The target is the YcgL domain-containing protein AHAT_33570 from Alteromonadaceae.

Target sequence: MFCAVYKSLKKQQTYLYIEKKDDFSPVPASLLELMGAKELVMLVPKRPTKDFASVEINTLEAAFKEQGYYLQLPPPPENYLKQHLAAQAKAKND

Starting antibody Fv, with each chain numbered sequentially: VH: QVQLVQSGAEVKKPGASVKVSCKASGYNITDHSMNWMRQAPGQGLEWMGWILLKANARKYADKFQGRVTFTLDTSISTAYMELSRLRSDDTAVYYCARLSESGVYFLYWGQGTLVTVSS VL: DVVMTQSPLSLPVTLGQPASISCRSSQSLRLAPDLIFLHWYLQKPGQSPQLLIYKASDRASGVPDRFSGSGSGTDFTLKISRVEAEDVGVYYCMQNLFDPVTFGQGTKLEIK

Computed backbone of the complex, before any changes:
């Protein structure tokens, strides 16, 4: 088995890839706590294909060699500046 | 409110072990990692590692691997750091610390425990 | 390991004057646009470290607005617009994106 994939139940569109199921010791505590509760959603076979779940297999292999995990985050919101300014305005009015 | 209260100062001889406690209140100790740092007299801060029971995970900094053990006693909401085979350069103030609810930064710190290692 | 380099290491300042502390990391501490794992702590004499600034620029609760932080990659700055007597202590930058968690050497701020 090549890796285990966990979905964050707290942070949208966030997935953690680790090489050994249930072994989170390679992952910094800050990132584990950022993810919060996790759900195992997939076990990847040893024979990787070209791409897996929106992550290129070469990217996964490099991350595993370098740090022992890969954390997939969602892309930035389309209008990040507008969202930032709206959040500031909402916090000010509260 | 989250509070971390550590055990009192200790004086040890080289070769002995020390076990520092960190009693947590205001949250469930299993829900957040407990991180340990130390600070030698007149020096900066040094991270020792963490334990996170909910993830069944521990991490020890390489420098301390094989000499340090982190444990939890959930019945009394207490974390422990045990450091064995003490040397004089282990003299330091030892801190427990917890991350914020977001997990991004250390917000809560114990008051520190001075461990003095001398012959 | 990510090396955190602070400058200056000693910072004597006249009351009411500005102060600036630099922190450089050997790797980028930015995981996402709004997720920067660089934080500033103040350790007052005889006390535990206390959080001043998180994510490079966000002030912790209760921290006066005379404290500000900037930076987003490898170069970070903490500024105090007007130093007060209560600001005395050692300032640390810290990163926790990579294990091991690493701190700068500390900058000792003193009133001259």

Every structure and every verdict on binding here comes from computation, and none from measurement.

## Trial 1: Light position 97

Q: Light Leu97, in CDR-L3, rests against target Leu31. What happens with tyrosine in place of Leu97?

A: Predicted binding is far weaker, and the starting design stays. The variant cannot be placed reliably on the target. A long, polar-tipped ring may fit poorly where two leucines meet.

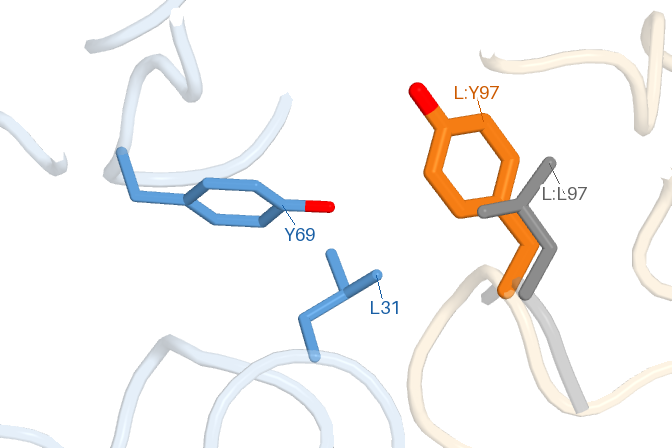
Tyrosine in place of light Leu97 near target Leu31 and Tyr69, with the old side chain gray, the new one orange and target residues blue. Throughout, dashed lines are the polar contacts of just the one model drawn; the text follows the consensus of the predictions, so the two can differ.

## Trial 2: Light position 99

Q: Light Asp99, in CDR-L3, lies against target Pro28. What does asparagine in place of Asp99 do?

A: The variant is predicted to bind better and becomes the best design so far. Asparagine keeps the proline contact and nearly the same shape, so the gain may come from removing a charge beside a nonpolar ring.

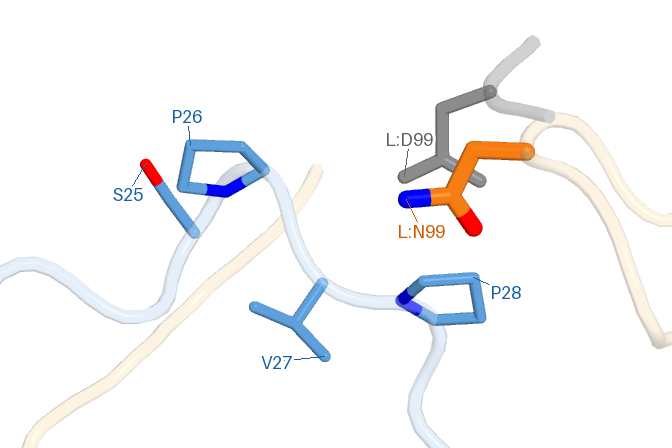
Asparagine in place of light Asp99, with target Ser25 through Pro28.

## Trial 3: Heavy position 33

Q: Heavy Ser33, in CDR-H1, hydrogen-bonds to target Glu33 through both backbone and side chain. How does tyrosine in place of Ser33 fare?

A: It is predicted to bind far worse, so serine stays. No trustworthy complex emerges. Tyrosine also has a hydroxyl, but probably holds it too far out to reproduce serine's close grip on the glutamate.

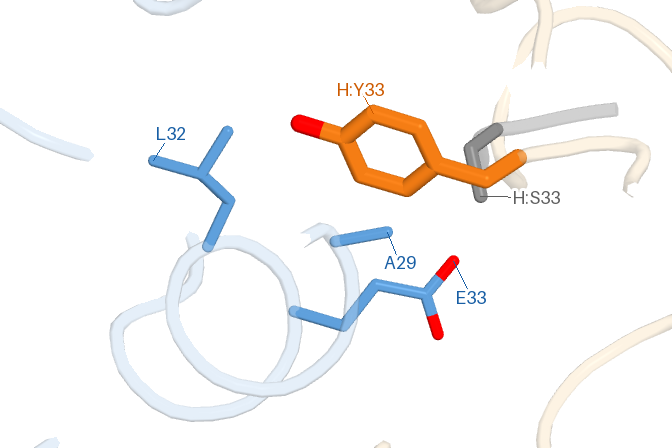
Tyrosine in place of heavy Ser33, with target Ala29, Leu32 and Glu33.

## Trial 4: Heavy position 99 and light position 34

Q: Heavy Leu99, in CDR-H3, contacts target Ala29 and Glu33, while light Asp34, in CDR-L1, has no consistent partner. What follows from arginine in place of Leu99 and tryptophan in place of Asp34?

A: Predicted binding is much weaker, and both mutations are dropped. The binding arrangement is uncertain. Burying arginine's charge could be costly, though the bulky tryptophan may also contribute.

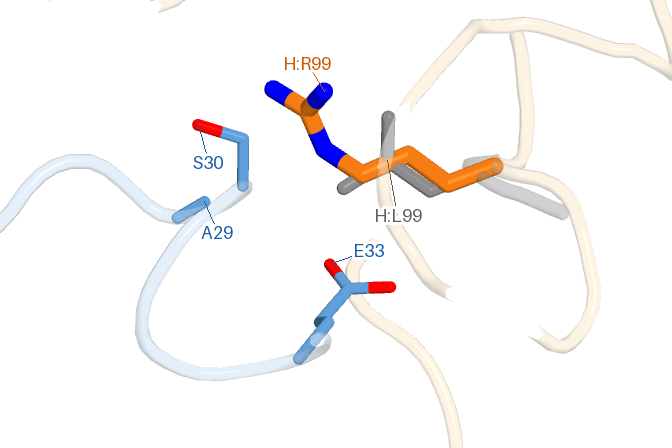
Arginine in place of heavy Leu99, with target Ala29, Ser30 and Glu33.

## Trial 5: Heavy positions 102 and 103

Q: In CDR-H3, heavy Ser102 grazes target Lys10, Glu33 and Leu34, and heavy Gly103 grazes target Ser30, Glu33 and Leu34. What about tyrosine in place of Ser102 and asparagine in place of Gly103?

A: The pair is predicted to bind far worse and is discarded. Enlarging adjacent residues might crowd or reshape the loop, but there is no dependable structure to check.

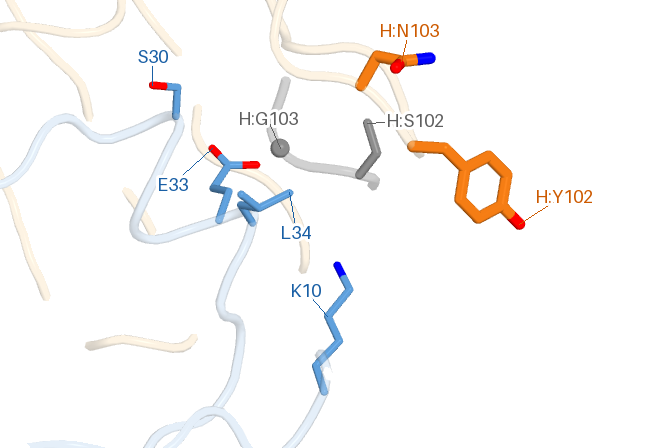
Tyrosine and asparagine in place of heavy Ser102 and Gly103, with target Lys10, Ser30, Glu33 and Leu34.

## Trial 6: Heavy positions 35 and 103

Q: Heavy Asn35, in CDR-H1, just reaches target Ala29, and heavy Gly103 skims target Ser30, Glu33 and Leu34. What comes of aspartate in place of Asn35 and serine in place of Gly103?

A: Predicted binding is far weaker, and neither is kept. The serine contacts and hydrogen-bonds to target Glu33, but the aspartate has no stable target contact, and heavy Leu99 loses target Ala29. The added charge or lost glycine flexibility may cost more than the hydrogen bond returns.

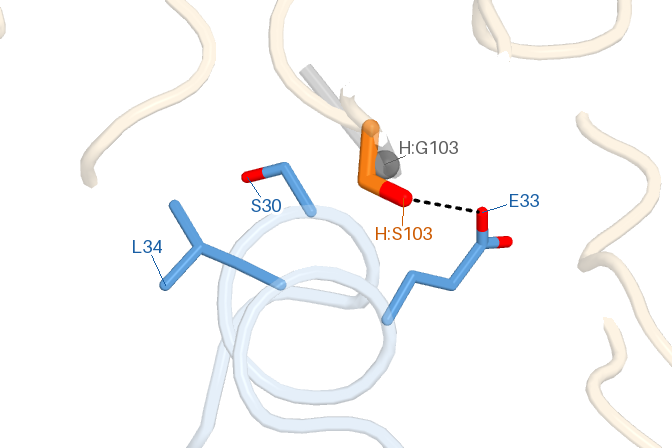
Serine in place of heavy Gly103, with target Ser30, Glu33 and Leu34.

## Trial 7: Light positions 98 and 99

Q: Light Phe98 brushes target Pro28 and Gln67, and light Asn99 sits against that proline. What happens with histidine in place of Phe98 and aspartate in place of Asn99?

A: This variant is predicted to bind worse and is set aside. Histidine makes no lasting target contact, while aspartate still meets the proline. Undoing trial 2 plausibly accounts for some of the loss, and histidine's share is unknown.

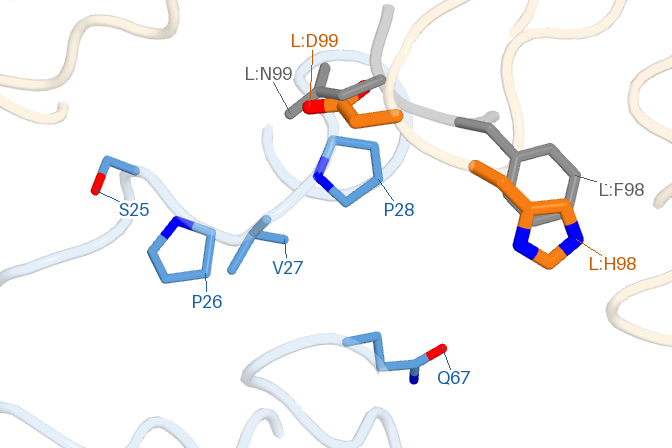
Histidine and aspartate in place of light Phe98 and Asn99, with target Ser25 through Pro28 and Gln67.

## Trial 8: Heavy position 58

Q: Heavy Arg58, in CDR-H2, makes glancing contact with target Ser25. What does lysine in place of Arg58 do?

A: Predicted binding is about the same, so arginine stays. Lysine meets the serine just as lightly, which suggests that either long, positive side chain serves at this edge.

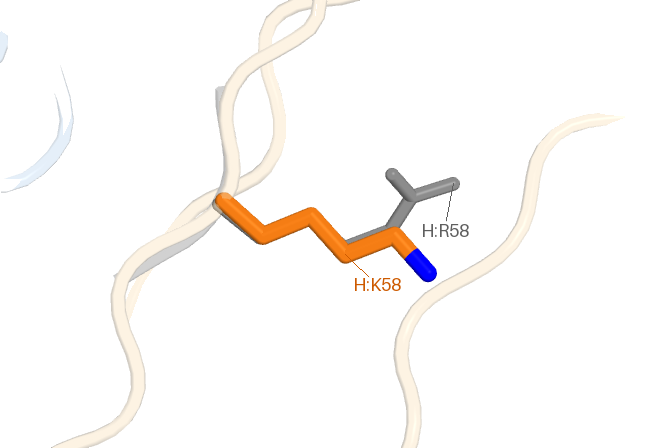
Lysine in place of heavy Arg58, with no target residue near enough to draw.

## Trial 9: Light position 34

Q: Light Asp34 has no consistent target contact in the best design so far. How does glutamate in place of Asp34 fare?

A: Predicted binding is essentially unchanged, and the mutation is not adopted. The longer acid just reaches target Tyr80, apparently too faintly to matter.

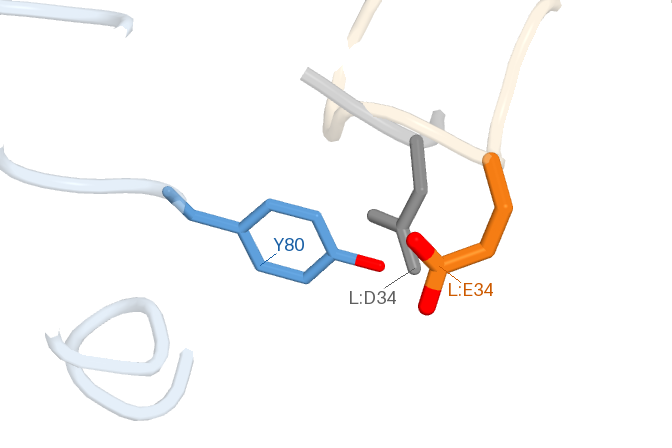
Glutamate in place of light Asp34, with target Tyr80.

## Trial 10: Light position 34

Q: Light Asp34 still lacks a regular partner on the target. What about isoleucine in place of Asp34?

A: The design is predicted to bind worse, so aspartate remains. Isoleucine finds no partner either, leaving the loss unexplained by contacts. Since glutamate is tolerated, this loop position may prefer a polar or acidic residue.

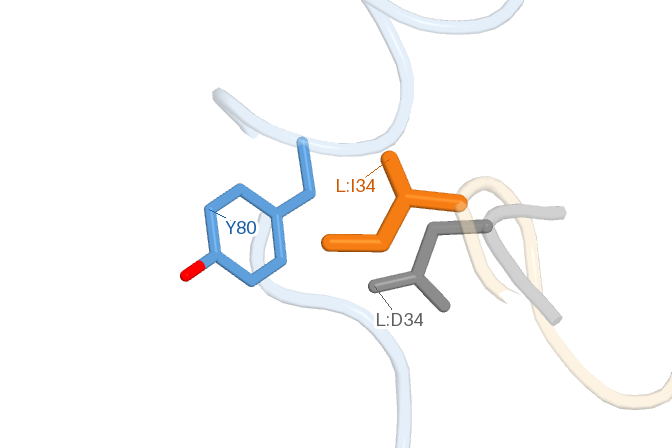
Isoleucine in place of light Asp34, with target Tyr80.

## Trial 11: Heavy positions 55 and 102

Q: Heavy Ala55, in CDR-H2, lightly contacts target Asp22 and Phe24, and heavy Ser102 skims target Lys10, Glu33 and Leu34. What follows from valine in place of Ala55 and aspartate in place of Ser102?

A: Predicted binding is stronger, and both mutations enter the best design so far. Valine settles against target Phe24, aspartate keeps serine's faint contacts, and light Leu35 gains contact with target Leu34. Fuller cover of the aromatic ring may help, as may an acid near target Lys10, but the effects cannot be separated.

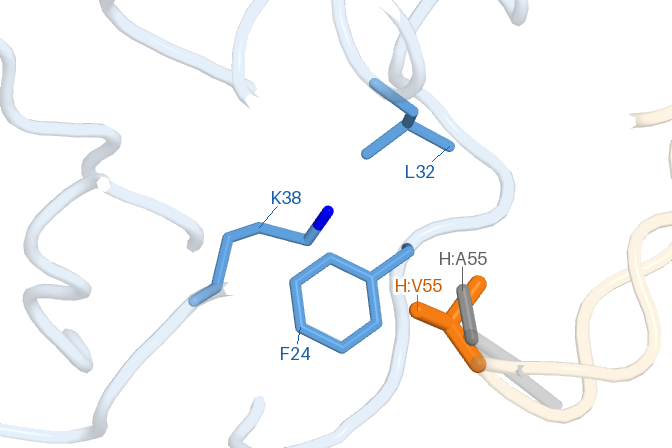
Valine in place of heavy Ala55, with target Phe24, Leu32 and Lys38.

## Trial 12: Heavy positions 52 and 101

Q: Heavy Leu52, in CDR-H2, presses against target Leu32, and heavy Glu101, in CDR-H3, grazes target Lys10. What happens with valine in place of Leu52 and serine in place of Glu101?

A: The pair is predicted to bind far worse and is dropped. Valine only brushes target Ala29 and Leu32, while serine stays marginally in touch with the lysine. Looser hydrophobic packing, a lost charge attraction or both could be responsible.

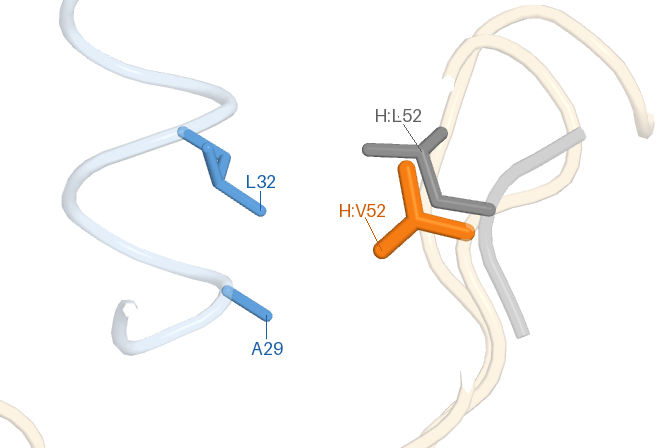
Valine in place of heavy Leu52, with target Ala29 and Leu32.

## Trial 13: Light position 99

Q: Light Asn99 rests on target Pro28. What does leucine in place of Asn99 do?

A: Predicted binding is weaker, so asparagine stays. Leucine keeps the proline contact, which suggests that being uncharged is not enough. A small polar amide may better suit the backbone of this target loop.

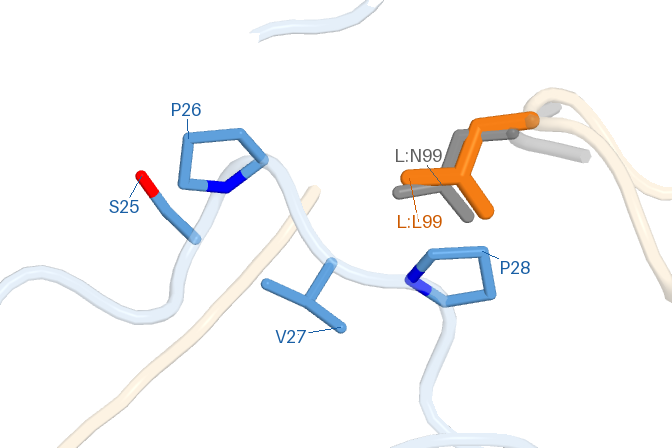
Leucine in place of light Asn99, with target Ser25 through Pro28.

## Trial 14: Heavy position 103 and light position 99

Q: Heavy Gly103 skims target Ser30, Glu33 and Leu34, and light Asn99 meets target Pro28. What comes of serine in place of Gly103 and tyrosine in place of Asn99?

A: The variant is predicted to bind much worse, and neither mutation is kept. Its position on the target is unresolved. Both changes add bulk and either could cause crowding, but neither is tested alone.

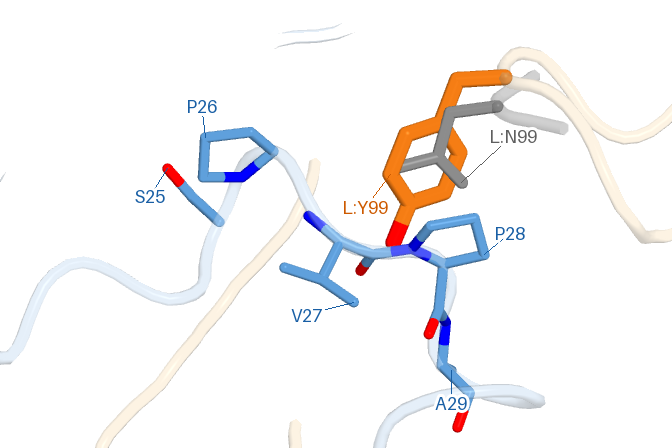
Tyrosine in place of light Asn99, overlaid on the earlier design's pose, with target Ser25 through Ala29.

## Trial 15: Heavy position 50

Q: Heavy Trp50, in CDR-H2, lies across target Ala29 and Leu32. How does serine in place of Trp50 fare?

A: Predicted binding holds about level, and tryptophan is retained. Serine only just reaches target Ala29, and light Leu35 loses target Leu34. These thinner contacts do not explain the result, a reminder that a large interface residue need not be essential.

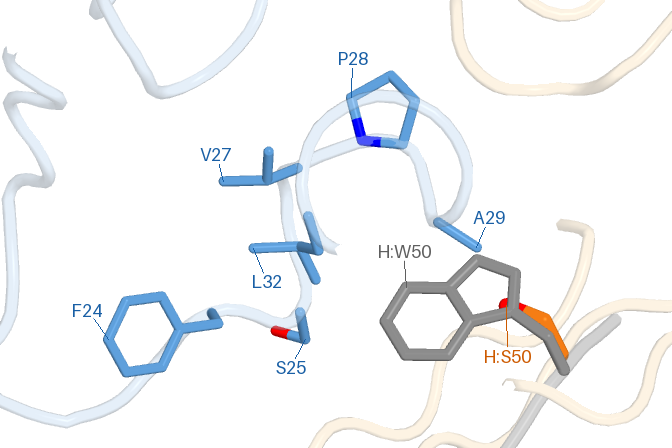
Serine in place of heavy Trp50, with target residues including Ser25, Ala29 and Leu32.

## Trial 16: Heavy position 103

Q: Heavy Gly103 lightly touches the target helix at Ser30, Glu33 and Leu34. What about tyrosine in place of Gly103?

A: It is predicted to bind worse, so glycine stays. The ring lies against target Glu33 and Leu34, but that glutamate loses its hydrogen bond from heavy His32 and its contact with heavy Leu99. Light Leu35 also parts from target Leu34. Tyrosine seems to gain its contacts by displacing others.

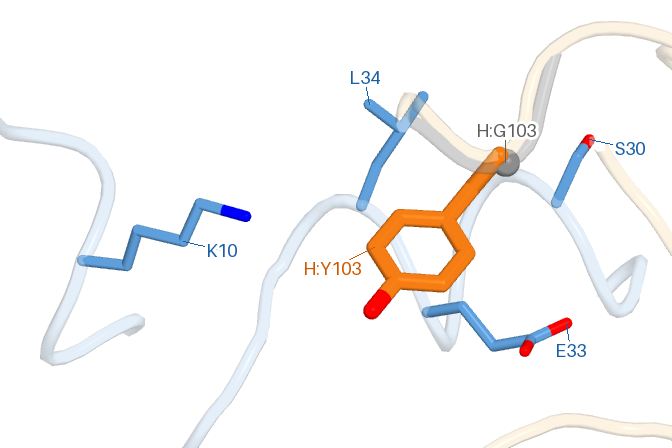
Tyrosine in place of heavy Gly103, with the old binder overlaid on the new pose beside target Lys10, Ser30, Glu33 and Leu34.

## Trial 17: Heavy position 55 and light position 99

Q: Heavy Val55 contacts target Phe24, and light Asn99 contacts target Pro28. What happens with threonine in place of Val55 and methionine in place of Asn99?

A: Predicted binding is far weaker, and both are discarded. Threonine still meets target Phe24, and methionine spreads over target Pro26, Val27 and Pro28, so contacts alone do not explain the loss. A hydroxyl beside the aromatic ring, or the missing amide, may be a poorer chemical match.

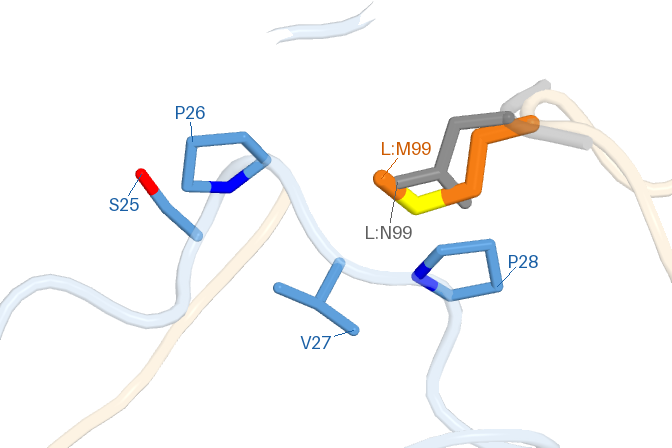
Methionine in place of light Asn99, with target Ser25 through Pro28.

## Trial 18: Heavy positions 52 and 58

Q: Heavy Leu52 sits against target Leu32, and heavy Arg58 grazes target Ser25. What follows from tyrosine in place of Leu52 and lysine in place of Arg58?

A: The design is predicted to bind better, and both mutations are kept. Tyrosine covers target Leu32 and Glu33, heavy His32 now also nestles against that glutamate, and lysine brushes target Ser25. Lysine alone makes little difference in trial 8, so tyrosine's broader surface is the likelier cause, although that comparison uses an earlier design.

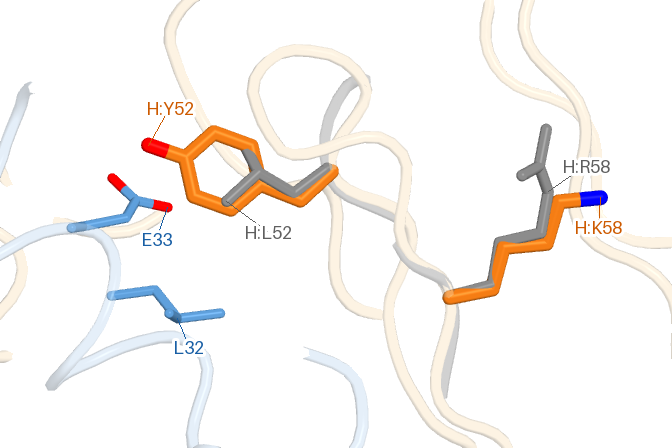
Tyrosine and lysine in place of heavy Leu52 and Arg58, with target Leu32 and Glu33.

## What this target wants

The best design overall comes from trial 18 and is predicted to bind far better than the start. It carries heavy Tyr52, Val55, Lys58 and Asp102, together with light Asn99.

Final sequence: VH: QVQLVQSGAEVKKPGASVKVSCKASGYNITDHSMNWMRQAPGQGLEWMGWIYLKVNAKKYADKFQGRVTFTLDTSISTAYMELSRLRSDDTAVYYCARLSEDGVYFLYWGQGTLVTVSS VL: DVVMTQSPLSLPVTLGQPASISCRSSQSLRLAPDLIFLHWYLQKPGQSPQLLIYKASDRASGVPDRFSGSGSGTDFTLKISRVEAEDVGVYYCMQNLFNPVTFGQGTKLEIK

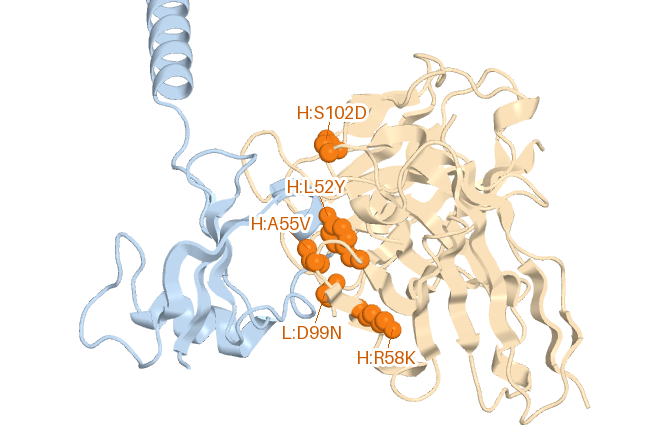
The final complex, with the target pale blue, the binder pale orange and side chains that differ from the start as orange spheres.

The confidently modelled interface centers on the target helix from Ala29 to Leu34. Heavy His32 and Ser33 hydrogen-bond to target Glu33, and the backbone of light Asn96 bonds to target Ser30. Hydrophobic and aromatic residues surround the helix: heavy Trp50, Tyr52 and Leu99, and light Leu35, Phe37 and Leu97. Farther out, heavy Val55 and Ala57 cover target Phe24, and light Leu31 meets target Leu71 and Leu73.

On the heavy chain, the predictions favor a small hydrogen-bond donor at 33, glycine at 103, probably a broad aromatic at 52, and possibly a compact hydrophobic residue at 55. Heavy positions 50 and 58 tolerate the changes tried. On the light chain, they favor leucine at 97, an acid over isoleucine at 34, and asparagine at 99, which in the final model rests on target Pro28 and hydrogen-bonds to the backbone of target Pro26.

The predictions argue against bulky rings at heavy 33, heavy 103 and light 97, and against a negative charge or a purely hydrophobic side chain at light 99. They also disfavor new contacts that come at the expense of existing ones around the target helix.